Engineer: A tyrosine on one of the target's strands, with a helix nearby, marks this site. The target is a KTSC domain-containing protein from Agrilactobacillus composti, and the binder is a nanobody, numbered sequentially rather than by an antibody scheme.

Target sequence: MIQLIELKLLSQSGNIVTYEFIVESEQRGQVQYNFESGQYRVEQQTITKYPTSYLVHLIAKLAEFSNLNQFPNSYTIAWY

Starting nanobody: EVQLVESGGGLVQAGGSLRLSCAASGFTDDPIIMTWYRQAPGKEREWVAAIDEDGHAAYADSVKGRFTISRDNSKNTVYLQMNSLKPEDTAVYYCNVLANISKGIREQYWGQGTQVTVSS

Predicted starting complex, target first:
């Protein structure tokens, strides 16, 4: 079974990108990622309902965007 | 007081191996996600690998197959086994911990870093 997080870019200001995420087409929240420091802030109530692997994949993907210096307007994270 | 102490850095020849450790202390709850980052001179901090409390790990493409992240929850310690090291792996490696500080509230903590230098 494939797990999903959908992302939509909300803003980019200074060194911080803000994405809306939707977990399993059910629960939405926001994440801020500082691509200079690697610091992140995630709206906790939505994603804490799910196994922590969801948070790991969310942050790993944002980190990948940071490593490539490319922040897409939308993206779908999928894994087994 | 929360403390993160990295160790295991050093100088190594290309193709060699190093094992980094980060011991986390002073946390009320066990760390949720433990992460390694690295920063080379003049570059932004790069995410390397992360591992959650259940042992699920993810890696940056640049280290996949060469680096292995692991954790010992009884010691609140995360490890990074680095094999087949390349000069481009030269960086200060930082430990990051995401932990609960109260019900439903999570914060990130950073270590001071340990230097890894890979010579050709």
């Amino acid at each position: 079974m494939i797990q999903l997080i959908e992302l939509k870019l909300l803003s980019q200001s200074g060194n911080i990108v803000t994405y809306e995420f939707i977990v399993e087409s059910e629960q939405r929240g926001q994440v801020q990622y500082n691509f200079e420091s690697g610091q992140y802030r995630v709206e906790q109530q939505t994603i804490t309902k799910y196994p922590t692997s969801y948070l790991v994949h969310l942050i790993a993907k944002l980190a990948e965007f940071s490593n490539l210096n490319q922040f897409p307007n939308s993206y779908t994270i999928a894994w087994y | 007081e929360v403390q993160l102490v990295e160790s295991g850095g050093g100088l190594v020849q290309a193709g060699g191996s190093l094992r980094l450790s980060c011991a986390a202390s002073g946390f009320t709850d066990d760390p949720i996600i433990m992460t390694w980052y690295r920063q080379a001179p003049g570059k932004e901090r790069e995410w390397v690998a992360a591992i959650d409390e259940d042992g699920h790990a993810a890696y940056a493409d640049s280290v996949k197959g060469r680096f292995t992240i692991s954790r010992d929850n009884s010691k609140n310690t995360v490890y990074l086994q680095m094999n087949s090291l390349k000069p481009e792996d030269t960086a200060v490696y930082y430990c990051n911990v995401l932990a609960n500080i109260s019900k439903g509230i999570r914060e990130q903590y950073w270590g001071q870093g340990t230097q890894v230098t890979v010579s050709s």

How do they meet?

Analyst: Every structure and outcome here is computed, with nothing measured. The nanobody's I33, W47 and D52 meet the target helix that includes T52, V56 and A60. Its CDR3 residues L98 and Q108 lie against that tyrosine, Y40.

Engineer: In the first round, how do L98E and G104I, both in CDR3, affect recognition of the target?

Analyst: Predicted recognition suffers. L98 rests against the target's Y40 and G104 grazes Q44, but the variant has no reliable placement. Putting a charge beside the aromatic ring could be costly, though either edit may be responsible. The start remains the running best.

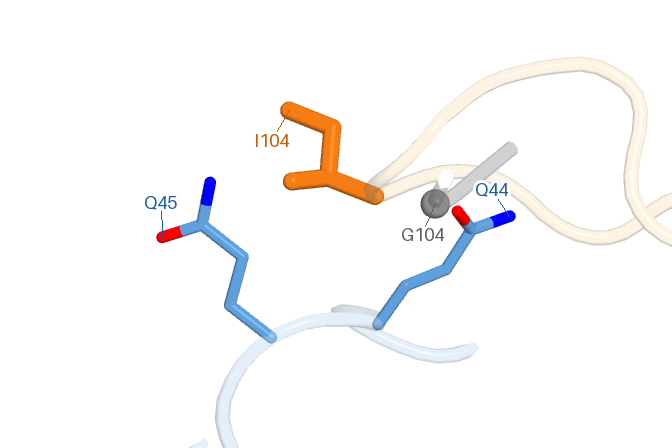
G104I near target Q44 and Q45, overlaid on the earlier pose, with the old side chain gray, the new one orange and target residues blue. In every panel, a dashed line is a polar contact in that particular model; the text follows the consensus of the predictions, so the two can differ.

Engineer: Does G104D alone leave binding intact?

Analyst: Yes, predicted binding is essentially untouched. Like glycine, aspartate only brushes the target's Q44. The binder's E107 gains a salt bridge to R41, but with no net benefit, so the edit is not kept.

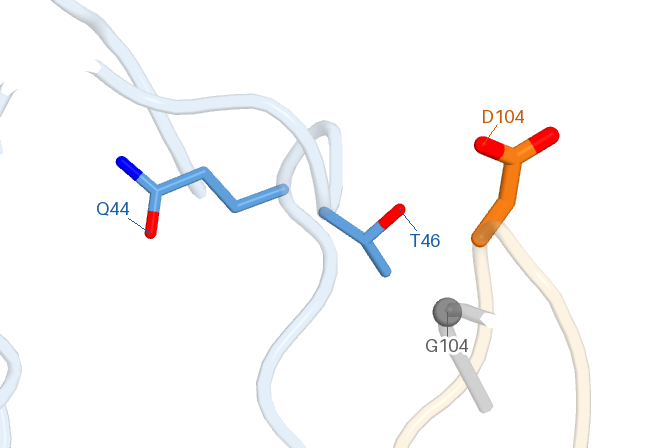
G104D with target Q44 and T46.

Engineer: Is the effect of L98I with I105Q, also in CDR3, positive, negative or null?

Analyst: Strongly negative for predicted affinity, and the complex becomes uncertain. L98 touches the target's Y40, while I105 has no stable contact. Isoleucine branches closer to the backbone than leucine and may fit poorly, but the two edits cannot be separated.

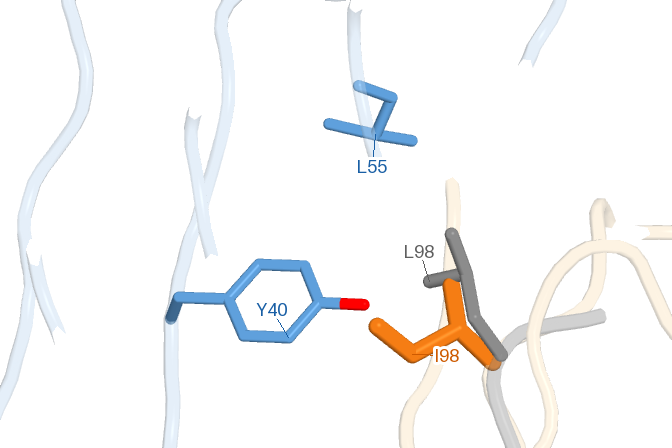
L98I overlaid on the earlier pose, near target Y40 and L55.

Engineer: Does Q108W compromise binding relative to the running best?

Analyst: Yes, severely, by prediction. Q108 lies along the target's Q39 and Y40 and hydrogen-bonds to the Y40 backbone. With tryptophan, no dependable pose emerges. Its double ring may be too bulky so close to the strand.

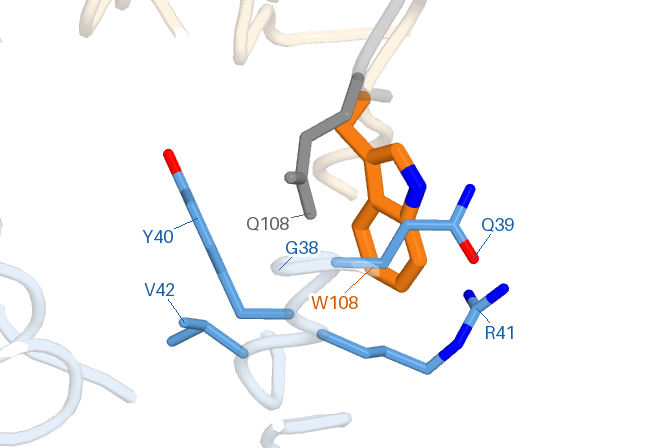
Q108W beside the target strand from G38 to V42.

Engineer: What does Q108Y do to recognition?

Analyst: Predicted recognition suffers badly again, with no trustworthy arrangement to replace the glutamine's contacts. Tyrosine can hydrogen-bond too, so I suspect ring size is the shared problem.

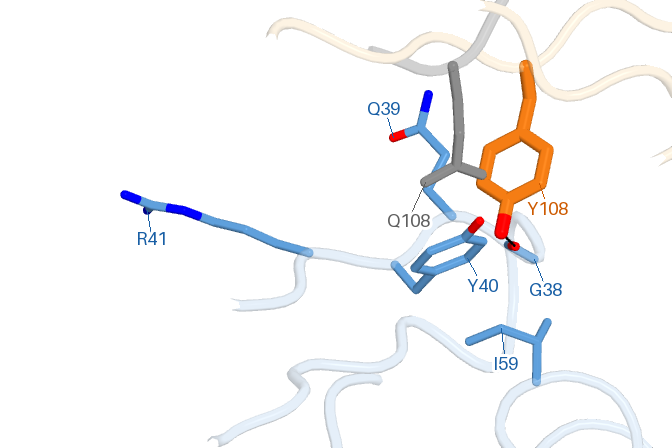
Q108Y with target Q39, Y40 and R41.

Engineer: Does A58L, in CDR2, leave binding intact?

Analyst: Yes, and it greatly improves predicted binding. Alanine hardly reaches the target's V56 and A60, whereas leucine settles against V56 and H57. Covering more helix with a nonpolar side chain plausibly outweighs the contact that the binder's H56 loses with S53. This becomes the running best.

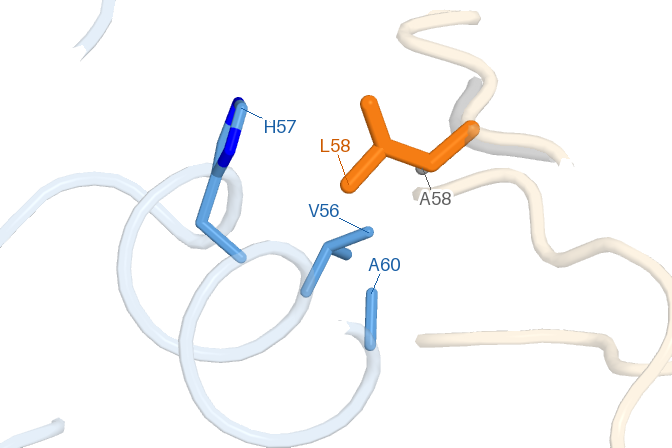
A58L with target V56, H57 and A60.

Engineer: Which way does affinity move with I33Y, in CDR1, plus L98H?

Analyst: The predicted effect is strongly negative. I33 sits against the target's L55 and V56, and L98 now only skims Y40 and L55. With rings at both positions, the binder cannot be placed with confidence. Crowding is plausible at either.

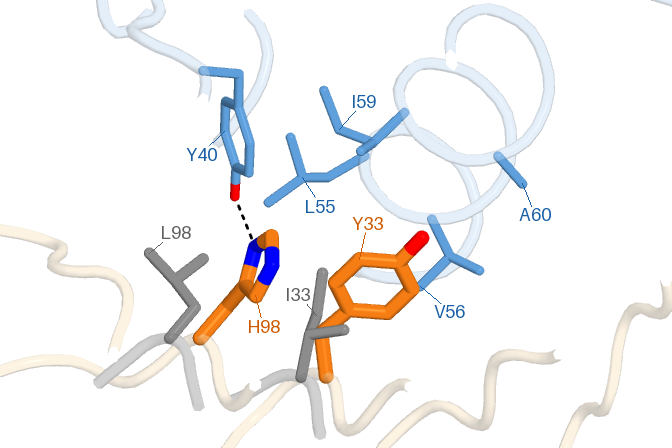
I33Y and L98H with target Y40, L55, V56 and I59.

Engineer: Do D52H and H56R, both in CDR2, compromise binding?

Analyst: Yes, the prediction is far worse and the pose unresolved. D52 hydrogen-bonds to the target's T52 and the backbone of S53, while H56 has only a glancing contact with S53. Losing the aspartate is my suspicion, though this pair does not isolate it.

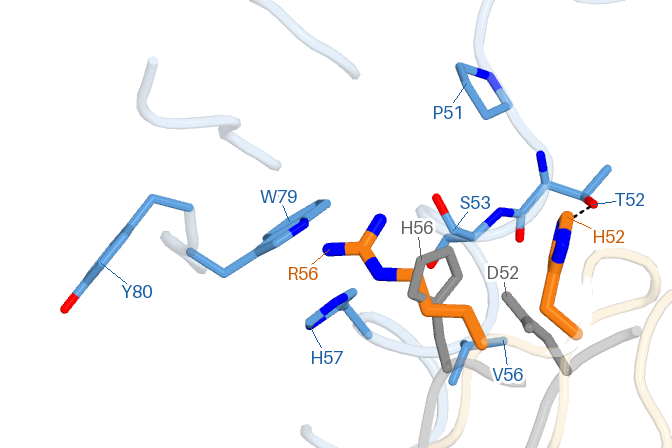
D52H and H56R with target T52, S53, V56 and H57.

Engineer: How does D52Y by itself affect recognition?

Analyst: Predicted recognition drops sharply, with no reliable complex. A short carboxylate is well suited to accepting hydrogen bonds at the start of a helix, where backbone NH groups lack partners. Tyrosine probably cannot take over that job at T52 and S53.

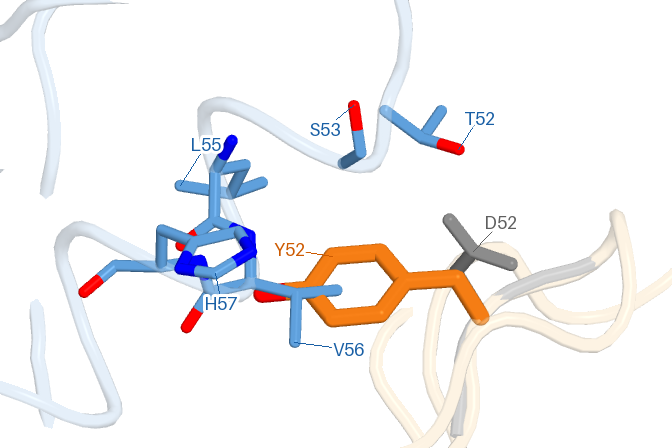
D52Y overlaid on the earlier pose, near target T52, S53 and V56.

Engineer: Does I33W leave binding intact?

Analyst: No, it heavily impairs predicted binding. Isoleucine's fit against the target's L55 and V56 gives way to an uncertain pose. This single edit suggests that the patch has too little room for so large a ring.

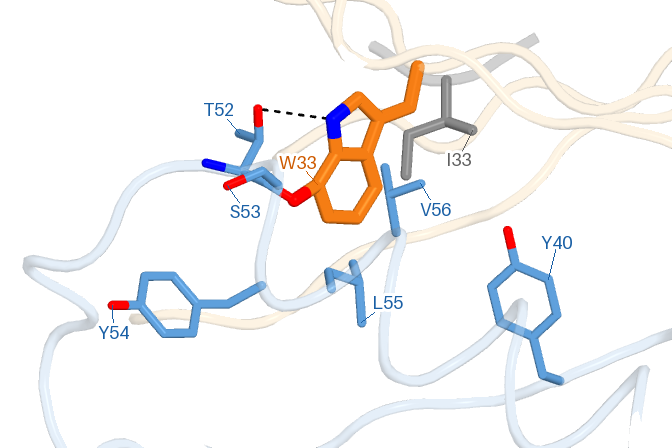
I33W with target Y40, L55 and V56.

Engineer: Is L58W with L98F positive, negative or null for affinity?

Analyst: Strongly negative, as modelled, with no credible placement. L58 covers the target's V56 and H57, and L98 lightly touches Y40 and L55. Both replacements are hydrophobic, so shape or size seems the likelier trouble, though I cannot say at which position.

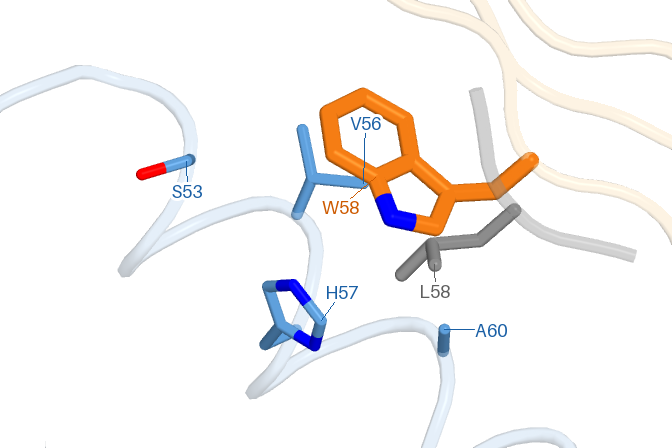
L58W with target S53, V56, H57 and A60.

Engineer: Does Q108I compromise binding?

Analyst: No, it is predicted to match the running best. Glutamine's hydrogen bond to the target's Y40 backbone goes, but isoleucine lies against Q39 and Y40 and bonds to Q39 through its own backbone. Elsewhere, the binder's G104 gains a backbone bond with Q44 while its Y37 loses G38, among other shifts. The glutamine side chain looks dispensable, but the edit is not kept.

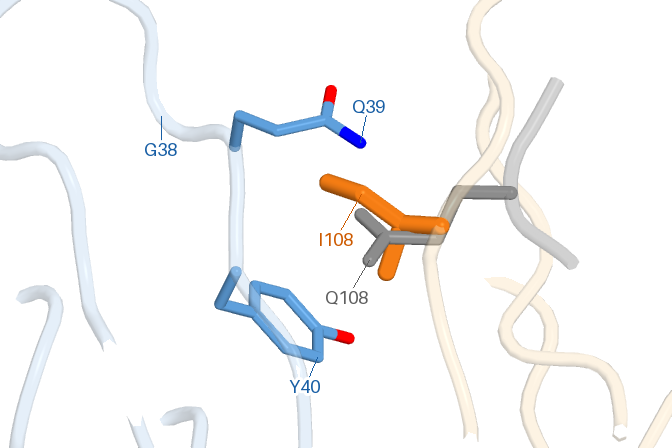
Q108I with target G38, Q39 and Y40.

Engineer: What is the effect of L98M on recognition?

Analyst: Predicted recognition suffers. Methionine makes fuller contact with the target's Y40 than leucine does in the running best, so the contacts do not explain the loss. Leucine stays.

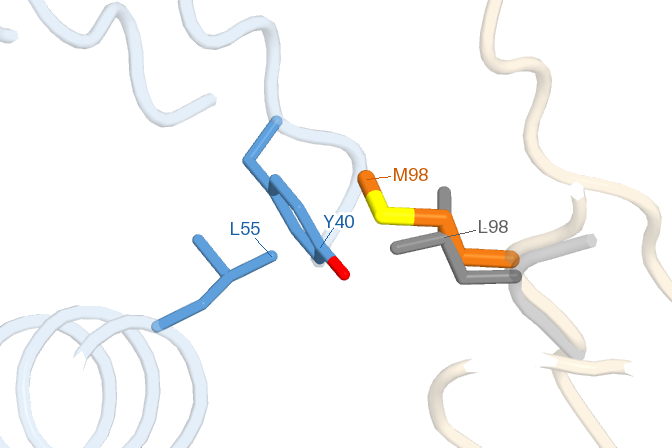
L98M with target Y40 and L55.

Engineer: Do I33V and H56Y together leave binding intact?

Analyst: Yes, and predicted binding improves. The smaller V33 touches the target's V56 and I59 instead of L55 and V56. Where histidine only grazed S53, Y56 spreads over S53, V56 and H57 and hydrogen-bonds to H57.

CDR3 also adds backbone bonds, G104 to Q44 and R106 to V42, while the binder's Y37 and R45 lose contacts with G38 and E36. Broader helix coverage may help, but neither edit can take sole credit. Both enter the running best.

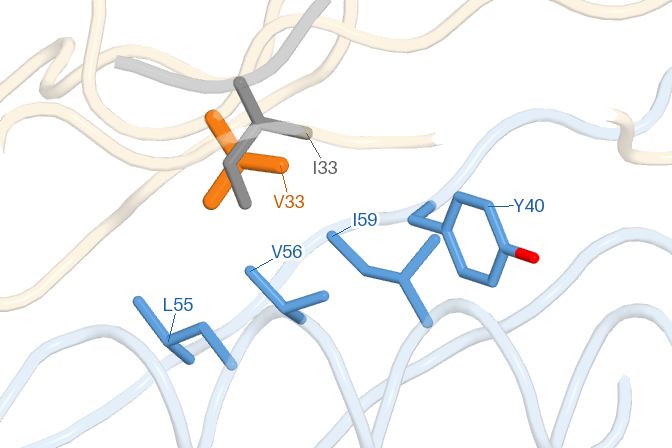
I33V with target L55, V56 and I59.

Engineer: Is the effect of Q108A on affinity positive, negative or null?

Analyst: Strongly positive, in the prediction. Alanine keeps the backbone hydrogen bond to the target's Q39 and the contact with Y40, and adds a backbone-to-backbone bond with Y40. The binder's N96 now reaches Y40, L98 reaches I59, and R45 bonds to N67.

I infer that a small side chain lets CDR3 close up to the strand. That fits the earlier rounds, where isoleucine was neutral and rings fared badly. A108 joins the running best.

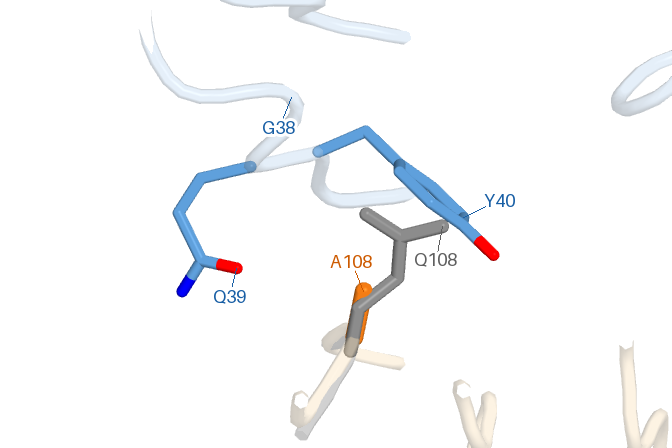
Q108A with target G38, Q39 and Y40.

Engineer: Does K103A, in CDR3, compromise binding?

Analyst: No, predicted binding is about level. Lysine leans on the target's T46 and alanine scarcely reaches it, which suggests that this loop contact contributes little. The running best keeps K103.

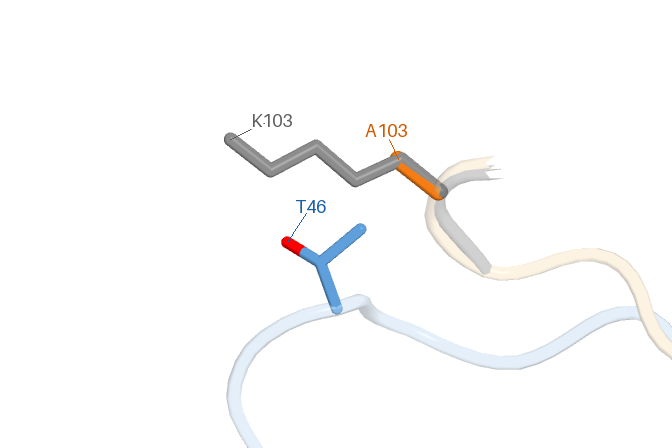
K103A with target T46.

Engineer: How do E53S in CDR2 and R106E in CDR3 affect recognition?

Analyst: Predicted recognition looks essentially the same. Binder position 53 just brushes the target's T52 either way. E106 loses arginine's hydrogen bond to Q44 and contact with L55, but retains the backbone bond with V42. Tolerating a charge reversal suggests that the main chain matters most here. Neither edit is carried forward.

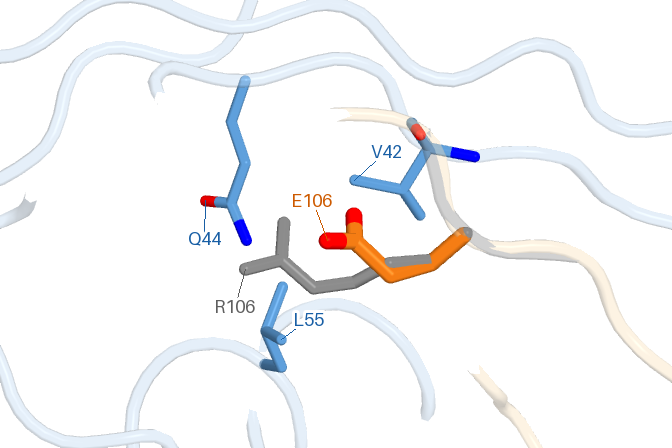
R106E with target V42, Q44 and L55.

Engineer: Does D52Q leave binding intact?

Analyst: No, it greatly impairs predicted binding. Glutamine still touches the target's T52, S53 and V56, but loses both of aspartate's hydrogen bonds. Nearby, the binder's I32 loses T52, and new contacts from V33 and A50 do not make up the difference. As with tyrosine, the likely problem is losing a short, charged acceptor. D52 stays.

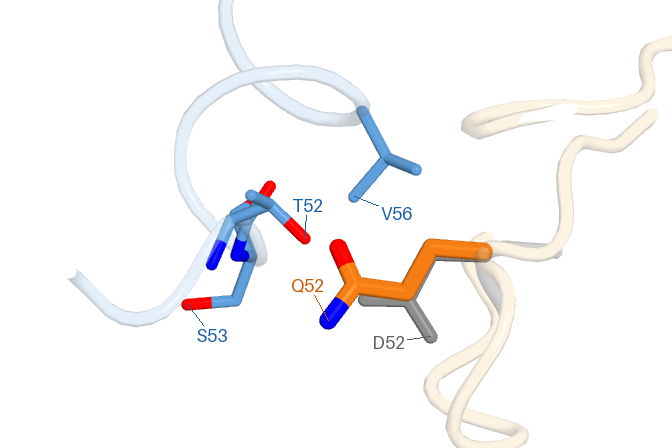
D52Q with target T52, S53 and V56.

Engineer: Which design comes out best overall?

Analyst: The one carrying I33V, H56Y, A58L and Q108A. It is predicted to bind far better than the start, with a confidently modelled interface.

Final nanobody: EVQLVESGGGLVQAGGSLRLSCAASGFTDDPIVMTWYRQAPGKEREWVAAIDEDGYALYADSVKGRFTISRDNSKNTVYLQMNSLKPEDTAVYYCNVLANISKGIREAYWGQGTQVTVSS

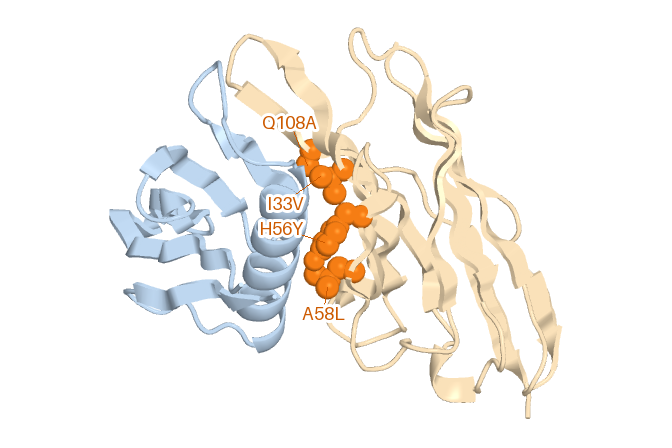
The whole final complex, with the target pale blue, the binder pale orange and side chains that differ from the start as orange spheres.

Engineer: So what does this target want from a binder?

Analyst: The predictions favor a close fit to both the helix and the strand. On the helix, they favor aspartate at binder position 52, hydrogen-bonded to the target's T52 and S53, and leucine at 58 against V56 and H57. Valine at 33 and tyrosine at 56 are favored as a pair. The framework's W47 covers A60 and A63, though no round tests it.

Along the target strand from Q39 to Q44, they favor backbone hydrogen bonds from CDR3, with a small alanine at 108 and leucine retained at 98 beside Y40. Binder positions 53, 103, 104 and 106 tolerate some change.

The edits to avoid are large rings at 108, tryptophan at 33, methionine at 98 and tyrosine or glutamine at 52. Tyrosine at 33, tryptophan at 58 and the other replacements at 52 and 98 are suspect too, but they appear only in paired edits.